The starting design is a nanobody (VHH) for which the model finds no reliable placement on the target, an MmcQ/YjbR family DNA-binding protein from Actinomycetes. All structures and outcomes here are computed, and none is measured.

Target sequence: MPHALDGVVPAVGGGHTDGMADFADIDAIARTLPDSEDGVEGHRGGRAWRAAKGMYAWERPASKTDLAQLAERGRAWPDGVVIGVRVDGAEGKAEVLAAYDDVTFDIPHFEGYPAVLVRLDDIDVDRLRELVVDSWMLRTTATHRKEWAAASGH

Starting nanobody: QVQLVESGGGLVQAGGSLRLSCAASGYTFSDYSMGWFRQAPGKEREGVAAMNLAIDLILYADSVKGRFTISRDKGKNTVYLQMDSLKPEDTATYYCAASKIFTLSLAWAHWGQGTQVTVSS

Computed backbone of the complex, before any changes:
């Protein structure tokens, strides 16, 4: 099973109308990942997906503080479901925010924290899989990463 | 600063083989994924093969599966693309890239200068 889109994904395409994601898509991805505990409630009862080192995907609604901080900056919290995923340090965060700028964002609360927020209702399943699997790689052990790689057929 | 230098391109007849090399410097080799992309004249750049260097996980574009092999030299910061059974449609400039993201999409942070591969019929 490929861990990225088969073939080359065009920089601009007409695929947006087909591929909007939801929690069931994260559940399906999580079922392919060793060391994954899905359905575990996160903070405030939201959905969360956890590996040995912690959450790799989690439902993340805005707090009152988030809304105030964004409003001070002329920004609004986006409509729809928002989830968090982990990224590989400051460099990885910058790469994700640039590469997925149409469906990811940062907030003041996340300054210095190696995570980004994802607009779940707006991301296609293939790009969601990329972000979720990369986050899981950061939150699991080397042994489980190797187990997953072997099971993925290479 | 991350630097990537491709080599090994050239002219080859259809059915032939070439091996591309990408020498990387300026980063910890195992902290990145490395990949090969290509761009033919008048076409958009496309992913060919990628490797997550921490776990040797590999992806190939469908168009090259079974013909191309990505590999790396664990003793050097070098990634290879062995290209066998080459076809005229493989003619392109081939780029090495590096990223903290493992994908065949074009979302890669660091790029080499490219090396030309021309496959004649």
């Amino acid at each position: 099973m490929p861990h990225a889109l088969d073939g080359v994904v065009p920089a601009v395409g007409g695929g947006h109308t087909d591929g909007m994601a939801d929690f069931a898509d994260i559940d399906a991805i999580a079922r392919t990942l060793p060391d994954s505990e899905d359905g575990v409630e996160g903070h405030r009862g939201g959905r969360a997906w956890r590996a040995a080192k912690g959450m790799y995907a989690w439902e993340r609604p805005a707090s009152k503080t988030d809304l105030a901080q964004l409003a001070e900056r002329g920004r609004a919290w986006p409509d729809g479901v928002v989830i968090g995923v982990r990224v590989d340090g400051a460099e990885g965060k910058a790469e994700v925010l640039a590469a997925y700028d149409d469906v990811t964002f940062d907030i003041p609360h996340f300054e210095g924290y190696p995570a980004v927020l994802v607009r779940l209702d707006d991301i296609d399943v293939d790009r969601l899989r990329e972000l979720v699997v990369d986050s899981w790689m950061l939150r699991t052990t080397a042994t489980h990463r190797k187990e997953w790689a072997a099971a993925s057929g290479h | 600063q991350v630097q990537l230098v491709e080599s090994g391109g050239g002219l080859v007849q259809a059915g032939g083989s070439l091996r591309l090399s990408c020498a990387a410097s300026g980063y910890t080799f195992s902290d990145y994924s490395m990949g090969w992309f290509r761009q033919a004249p008048g076409k958009e750049r496309e992913g060919v093969a990628a490797m997550n260097l921490a776990i040797d996980l590999i992806l190939y574009a469908d168009s090259v599966k079974g013909r191309f092999t990505i590999s790396r030299d664990k003793g050097k910061n070098t990634v290879y693309l062995q290209m066998d059974s080459l076809k005229p449609e493989d003619t392109a400039t081939y780029y090495c890239a590096a990223s903290k993201i493992f994908t065949l999409s074009l979302a890669w942070a660091h790029w080499g200068q490219g090396t030309q591969v021309t496959v004649s019929s």

Residues are numbered sequentially along each chain, not by an antibody scheme. Every change is in the binder and is made on the parent, the best design so far.

## Mutant 1

Leu57→His + Thr103→Asn + Ala109→Ser alters CDR2 at 57 and CDR3 at 103 and 109, where the old residues have no assignable contacts. The mutant ranks far higher and becomes the parent. His57 lies against target Trp148 and His154, Asn103 hydrogen-bonds to target Tyr100, and Ser109 bonds to target Glu95 through both backbone and side chain. These polar contacts may help settle the pose, but no single change can take the credit.

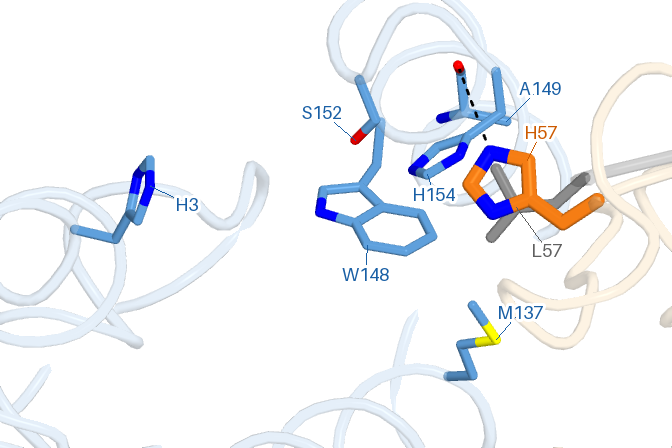
Leu57→His near target Trp148, Ala149 and His154, with the old side chain gray, the new one orange and target residues blue. These views use one predicted model apiece and draw its polar contacts as dashes; only those that persist from model to model count as bonds in the text.

## Mutant 2

Ala54→Arg replaces a CDR2 residue that has no consistent target contact. The predicted effect is positive, and the change is kept. Arg54 forms a salt bridge with target Asp88 and rests against target Arg145, which binder Ile55 stops touching. Reaching the acid probably outweighs the repulsion between the arginines.

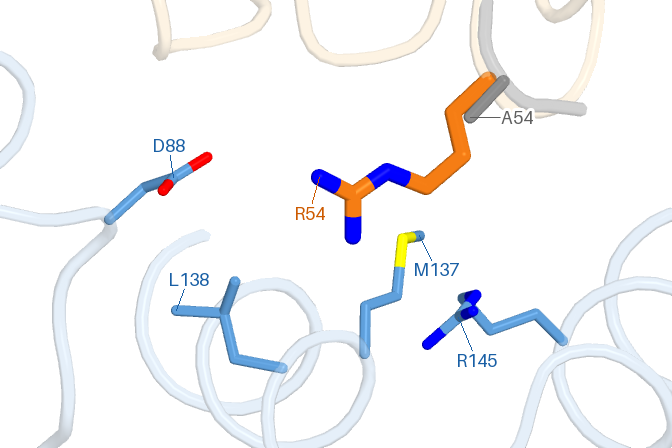
Ala54→Arg with target Asp88, Met137, Leu138 and Arg145.

## Mutant 3

Ile101→Arg puts a charge in CDR3, where isoleucine leans on target Glu95. By the model, this mutant is much less likely to bind, and the parent stays. Arg101 contacts target Val96 and hydrogen-bonds to target Tyr100, but makes no salt bridge. Binder Ile55 trades target Trp148 and Ala149 for Arg145, and binder Ala107 leaves target Ala98, so fitting the bulky group may disturb the wider interface.

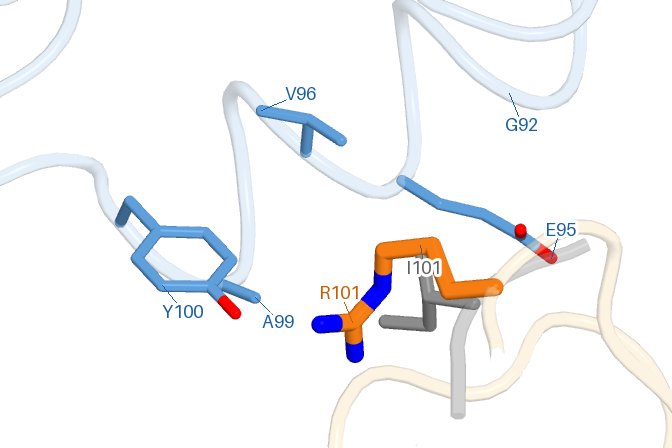
Ile101→Arg with target Glu95, Val96 and Tyr100.

## Mutant 4

Arg54→Leu + Lys100→Gln + Ser109→Asn spans CDR2 and CDR3. In the parent, Arg54 and Lys100 both pair with target Asp88, and Ser109 bonds to target Glu95. The mutant ranks far lower and is dropped. It has no dependable pose. Removing the positive charges beside Asp88 is a plausible cause, though the change at 109 may contribute.

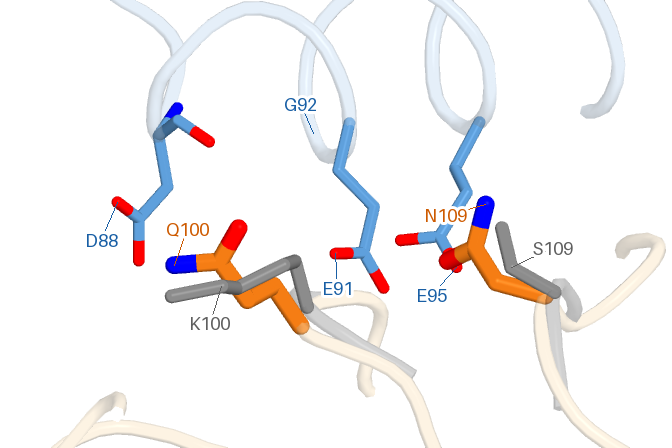
Lys100→Gln + Ser109→Asn, laid onto the parent's pose, with target Asp88, Glu91 and Glu95.

## Mutant 5

Ser105→Ile enlarges a CDR3 residue that only grazes target Ala99. This is expected to hurt considerably, so serine stays. Ile105 sits against Ala99 and binder Ile55 regains target Arg145, but binder His57 and His110 lose their packing on target Ala149 and Glu91, respectively. The branched side chain may win its local contact by nudging other parts of the binder away.

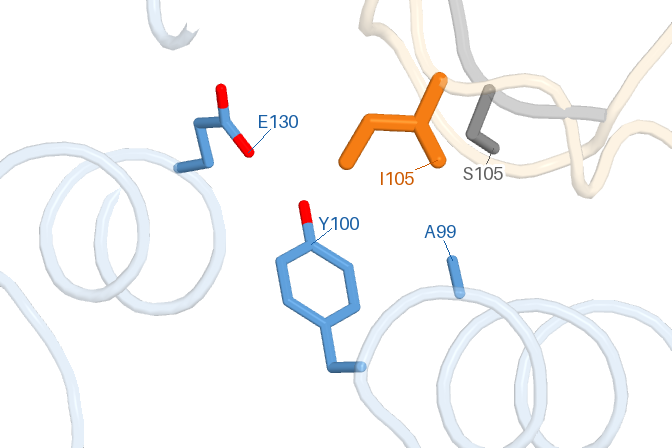
Ser105→Ile with target Ala99, Tyr100 and Glu130.

## Mutant 6

Lys100→Arg exchanges one positive CDR3 side chain for another. The lysine lies along target Asp88, Glu91 and Gly92, with a salt bridge to Asp88 and a backbone hydrogen bond to target Glu95. The predicted effect is negative, and lysine is retained. Arginine makes the same contacts, so they do not explain the drop.

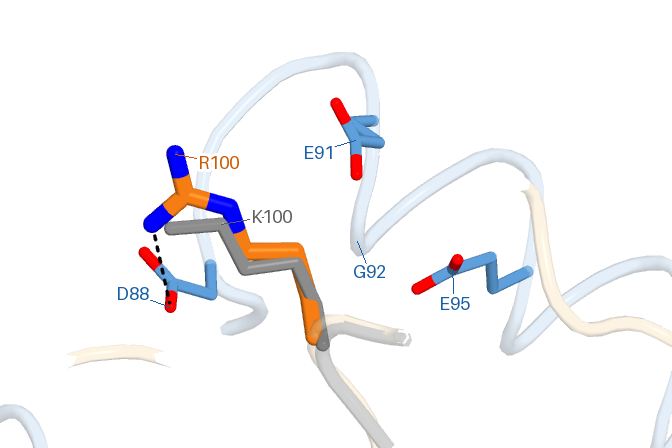
Lys100→Arg with target Asp88, Glu91, Gly92 and Glu95.

## Mutant 7

His57→Leu restores the starting CDR2 residue. In the parent, histidine touches target Trp148 and Ala149 and bonds to the Ala149 backbone. The change is predicted to stabilize the complex and is carried forward. The pose shifts, and Leu57 meets target Met137. Binder Ile55 moves from target Trp148 and Ala149 to Arg145, binder Asp56 pairs with target Lys146, and the charge of binder Arg54 no longer sits close to Arg145. Both the hydrophobic match and the better arrangement of charges could account for the gain.

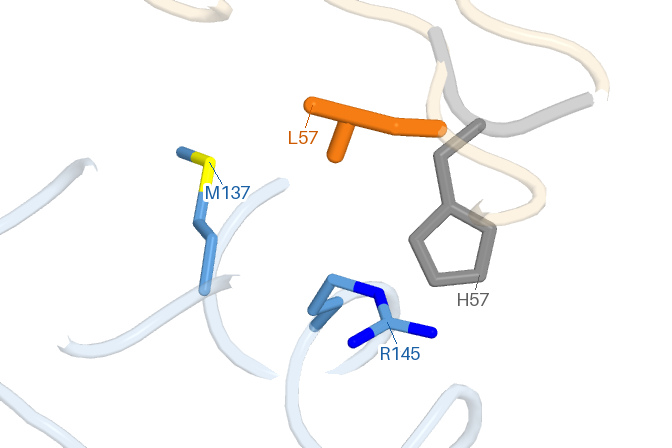
His57→Leu, with the old binder laid onto the new pose, beside target Met137 and Arg145.

## Mutant 8

Ile101→Lys replaces the CDR3 isoleucine, which now rests on target Glu95 and Val96. The mutant ranks higher and takes over as parent. Lys101 hydrogen-bonds to target Tyr100 and forms a salt bridge with target Asp134, while binder Tyr32 loses its bond to target Glu91 and binder Asn103 leaves target Glu130. The bridge probably pays for those losses. Arginine made no such bridge in an earlier parent, which suggests that the placement of the charge matters.

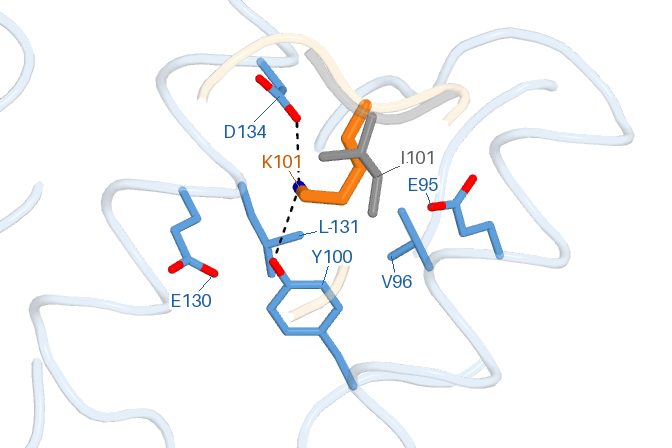
Ile101→Lys with target Glu95, Val96, Tyr100 and Asp134.

## Mutant 9

Phe102→Leu shrinks a CDR3 residue that nestles among target Asp88, Asp134, Met137 and Leu138, with its backbone bonded to Asp134. The model finds binding much less likely, and the change is discarded. The nanobody no longer settles in a convincing position. Leucine is hydrophobic too, but probably cannot cover this patch as the broad, flat ring does.

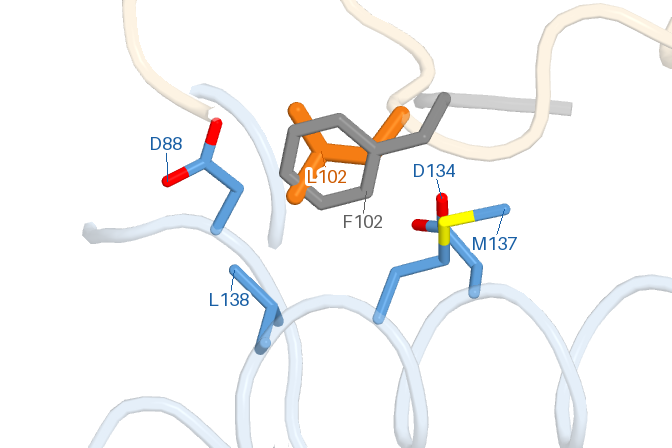
Phe102→Leu with target Asp88, Asp134, Met137 and Leu138.

## Mutant 10

Tyr32→His + Ile55→Val + Phe102→Trp alters each CDR. Tyr32 brushes target Glu91, Ile55 holds target Arg145 through packing and a backbone bond, and Phe102 covers the patch around target Met137. The predicted effect is strongly negative, so the parent stands. His32 bonds to Glu91, Val55 keeps the Arg145 contacts, and Trp102 bonds to target Asp88 but stops packing against target Asp134. Binder Lys65 and Asn103 also gain contacts. Poorer shape fit is possible, but the contacts neither explain so large a drop nor single out one change.

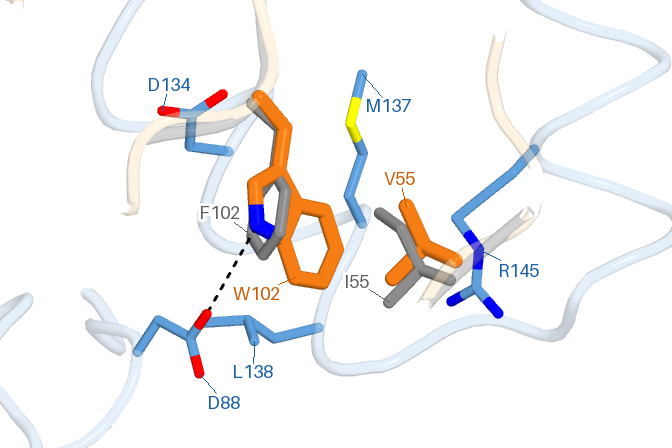
Ile55→Val + Phe102→Trp with target Asp88, Asp134, Met137 and Arg145.

## Mutant 11

Asp56→Trp + Ser99→Thr + Ser105→Gly replaces the CDR2 partner of target Lys146 and the CDR3 serines bonded to target Glu95 and Glu130, respectively. The set is predicted to destabilize the complex greatly and is not kept. Thr99 preserves its bond, but Trp56 and Gly105 hardly reach their partners. In the shifted pose, binder Lys101 loses its bridge to target Asp134, and binder Leu59 leaves target Ala149. The combined loss of polar pairings is the likely cost.

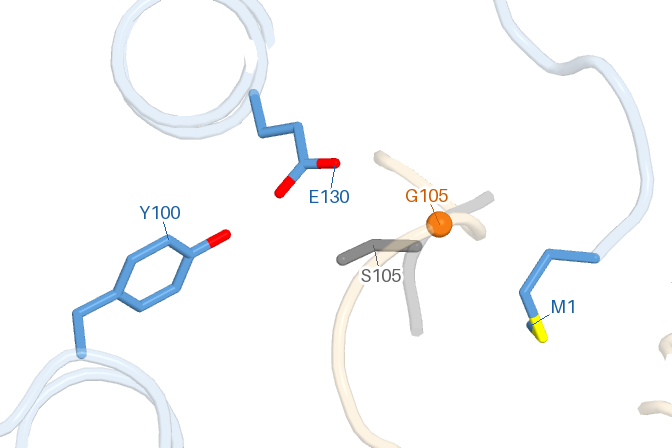
Ser105→Gly with target Met1, Tyr100 and Glu130.

## Mutant 12

Leu104→His changes a CDR3 residue in glancing contact with target His154. It ranks far lower, and leucine remains. His104 packs against His154, and binder Asn103 gains a hydrogen bond to target Asp134, which leaves the result unexplained. Leucine might support the shape of the loop itself.

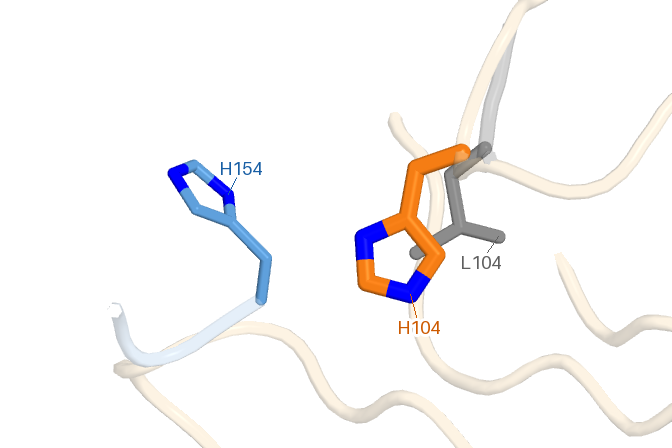
Leu104→His with target His154.

## Mutant 13

Ser109→Asn, now alone, lengthens the CDR3 residue whose backbone and hydroxyl both bond to target Glu95. The change is expected to hurt badly and is set aside. Asn109 still touches Glu95 but makes neither bond, and binder Ser105 loses its bond to target Glu130 as binder Asn103 moves against that residue. The larger side chain may keep the backbone from approaching Glu95.

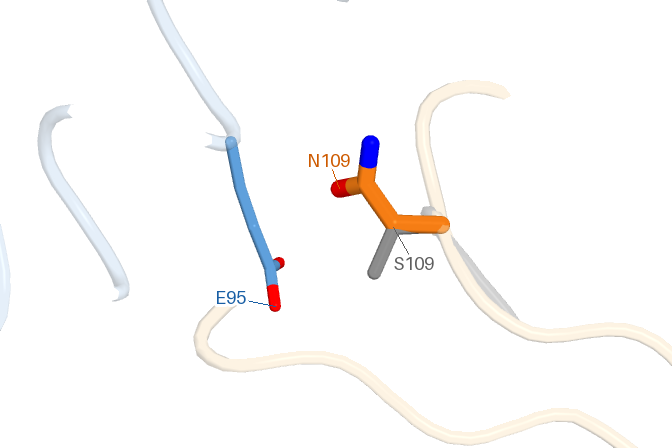
Ser109→Asn with target Glu95.

## Mutant 14

Ile55→Arg replaces the CDR2 residue that lies against target Arg145 and bonds to it through the backbone. The predicted effect is large and negative, leaving the parent in place. No trustworthy pose emerges. An added positive charge near target Arg145 and Lys146, and next to binder Arg54, is probably repelled.

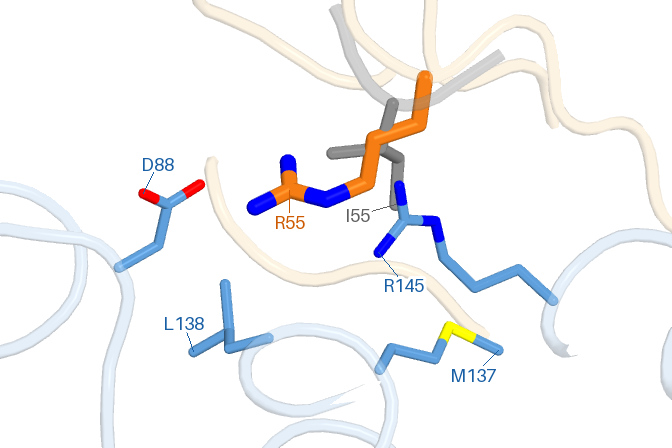
Ile55→Arg with target Asp88, Met137, Leu138 and Arg145.

## Mutant 15

Lys101→Asn shortens and neutralizes the CDR3 side chain that reaches target Tyr100 and Asp134. This mutant ranks far below the parent, so lysine stays. Asn101 only skims target Glu95, Val96 and Asp134. Binder Asn103 gains bonds to Asp134 and the target Glu130 backbone, but these apparently cannot replace the reach and charge of lysine.

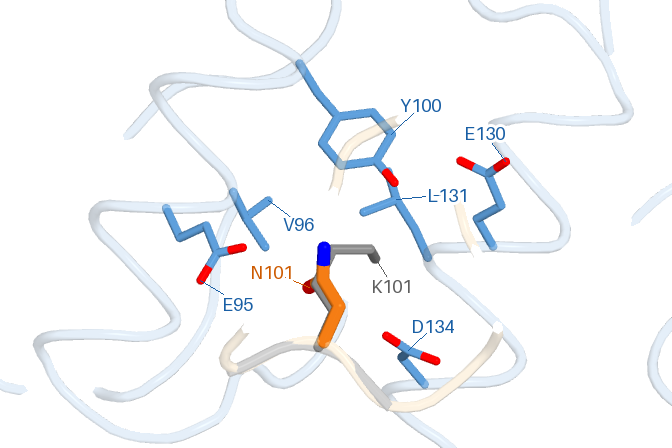
Lys101→Asn with target Glu95, Val96, Tyr100 and Asp134.

## Mutant 16

Ser109→Ala removes the CDR3 hydroxyl that bonds to target Glu95. The predicted effect is about neutral, and the parent is retained. Ala109 keeps the backbone bond and the packing against Glu95. Together with the asparagine result, this suggests that small size and backbone access matter more here than the hydroxyl.

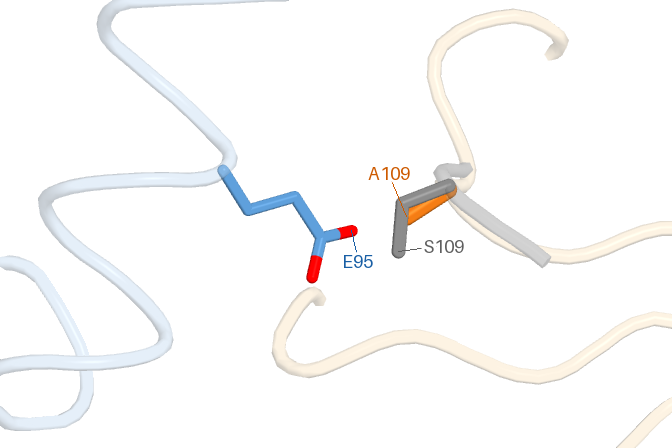
Ser109→Ala with target Glu95.

## The final design

The best design is mutant 8, which ranks far higher than the start and has a confidently predicted interface. It carries Ala54→Arg + Ile101→Lys + Thr103→Asn + Ala109→Ser, with position 57 back to leucine.

Final nanobody: QVQLVESGGGLVQAGGSLRLSCAASGYTFSDYSMGWFRQAPGKEREGVAAMNLRIDLILYADSVKGRFTISRDKGKNTVYLQMDSLKPEDTATYYCAASKKFNLSLAWSHWGQGTQVTVSS

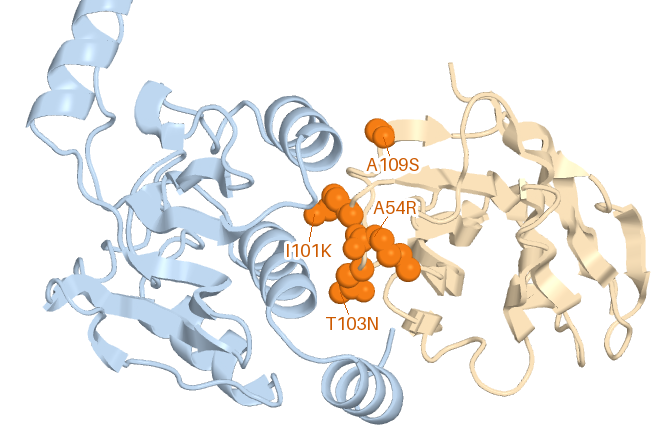
The whole final complex, with the target pale blue, the binder pale orange and side chains that differ from the start as orange spheres.

## What the target wants

The predictions favor a binder that meets the target's acidic residues with well-placed positive charges: Arg54 and Lys100 for target Asp88, and Lys101 for target Asp134. Lysine fares better than arginine at both 100 and 101. Beside these, binder Phe102 covers target Met137 and Leu138, with binder Leu57 also on Met137. The basic stretch at target Arg145 and Lys146 suits a hydrophobic Ile55 and an acidic Asp56 in the binder, though Asp56 is never tested alone.

Further along CDR3, the model prefers leucine to histidine at 104, serine at 105 facing target Glu130, and serine or alanine at 109, where the backbone bonds to target Glu95. Binder Asn103 accompanies the first settled pose, but its own contribution is not isolated.

The predictions argue against stripping the salt bridges, shrinking Phe102, placing a positive charge at 55 or adding bulk at 105 or 109. Extra contacts alone are a poor guide, since several mutants gain hydrogen bonds and still rank far lower.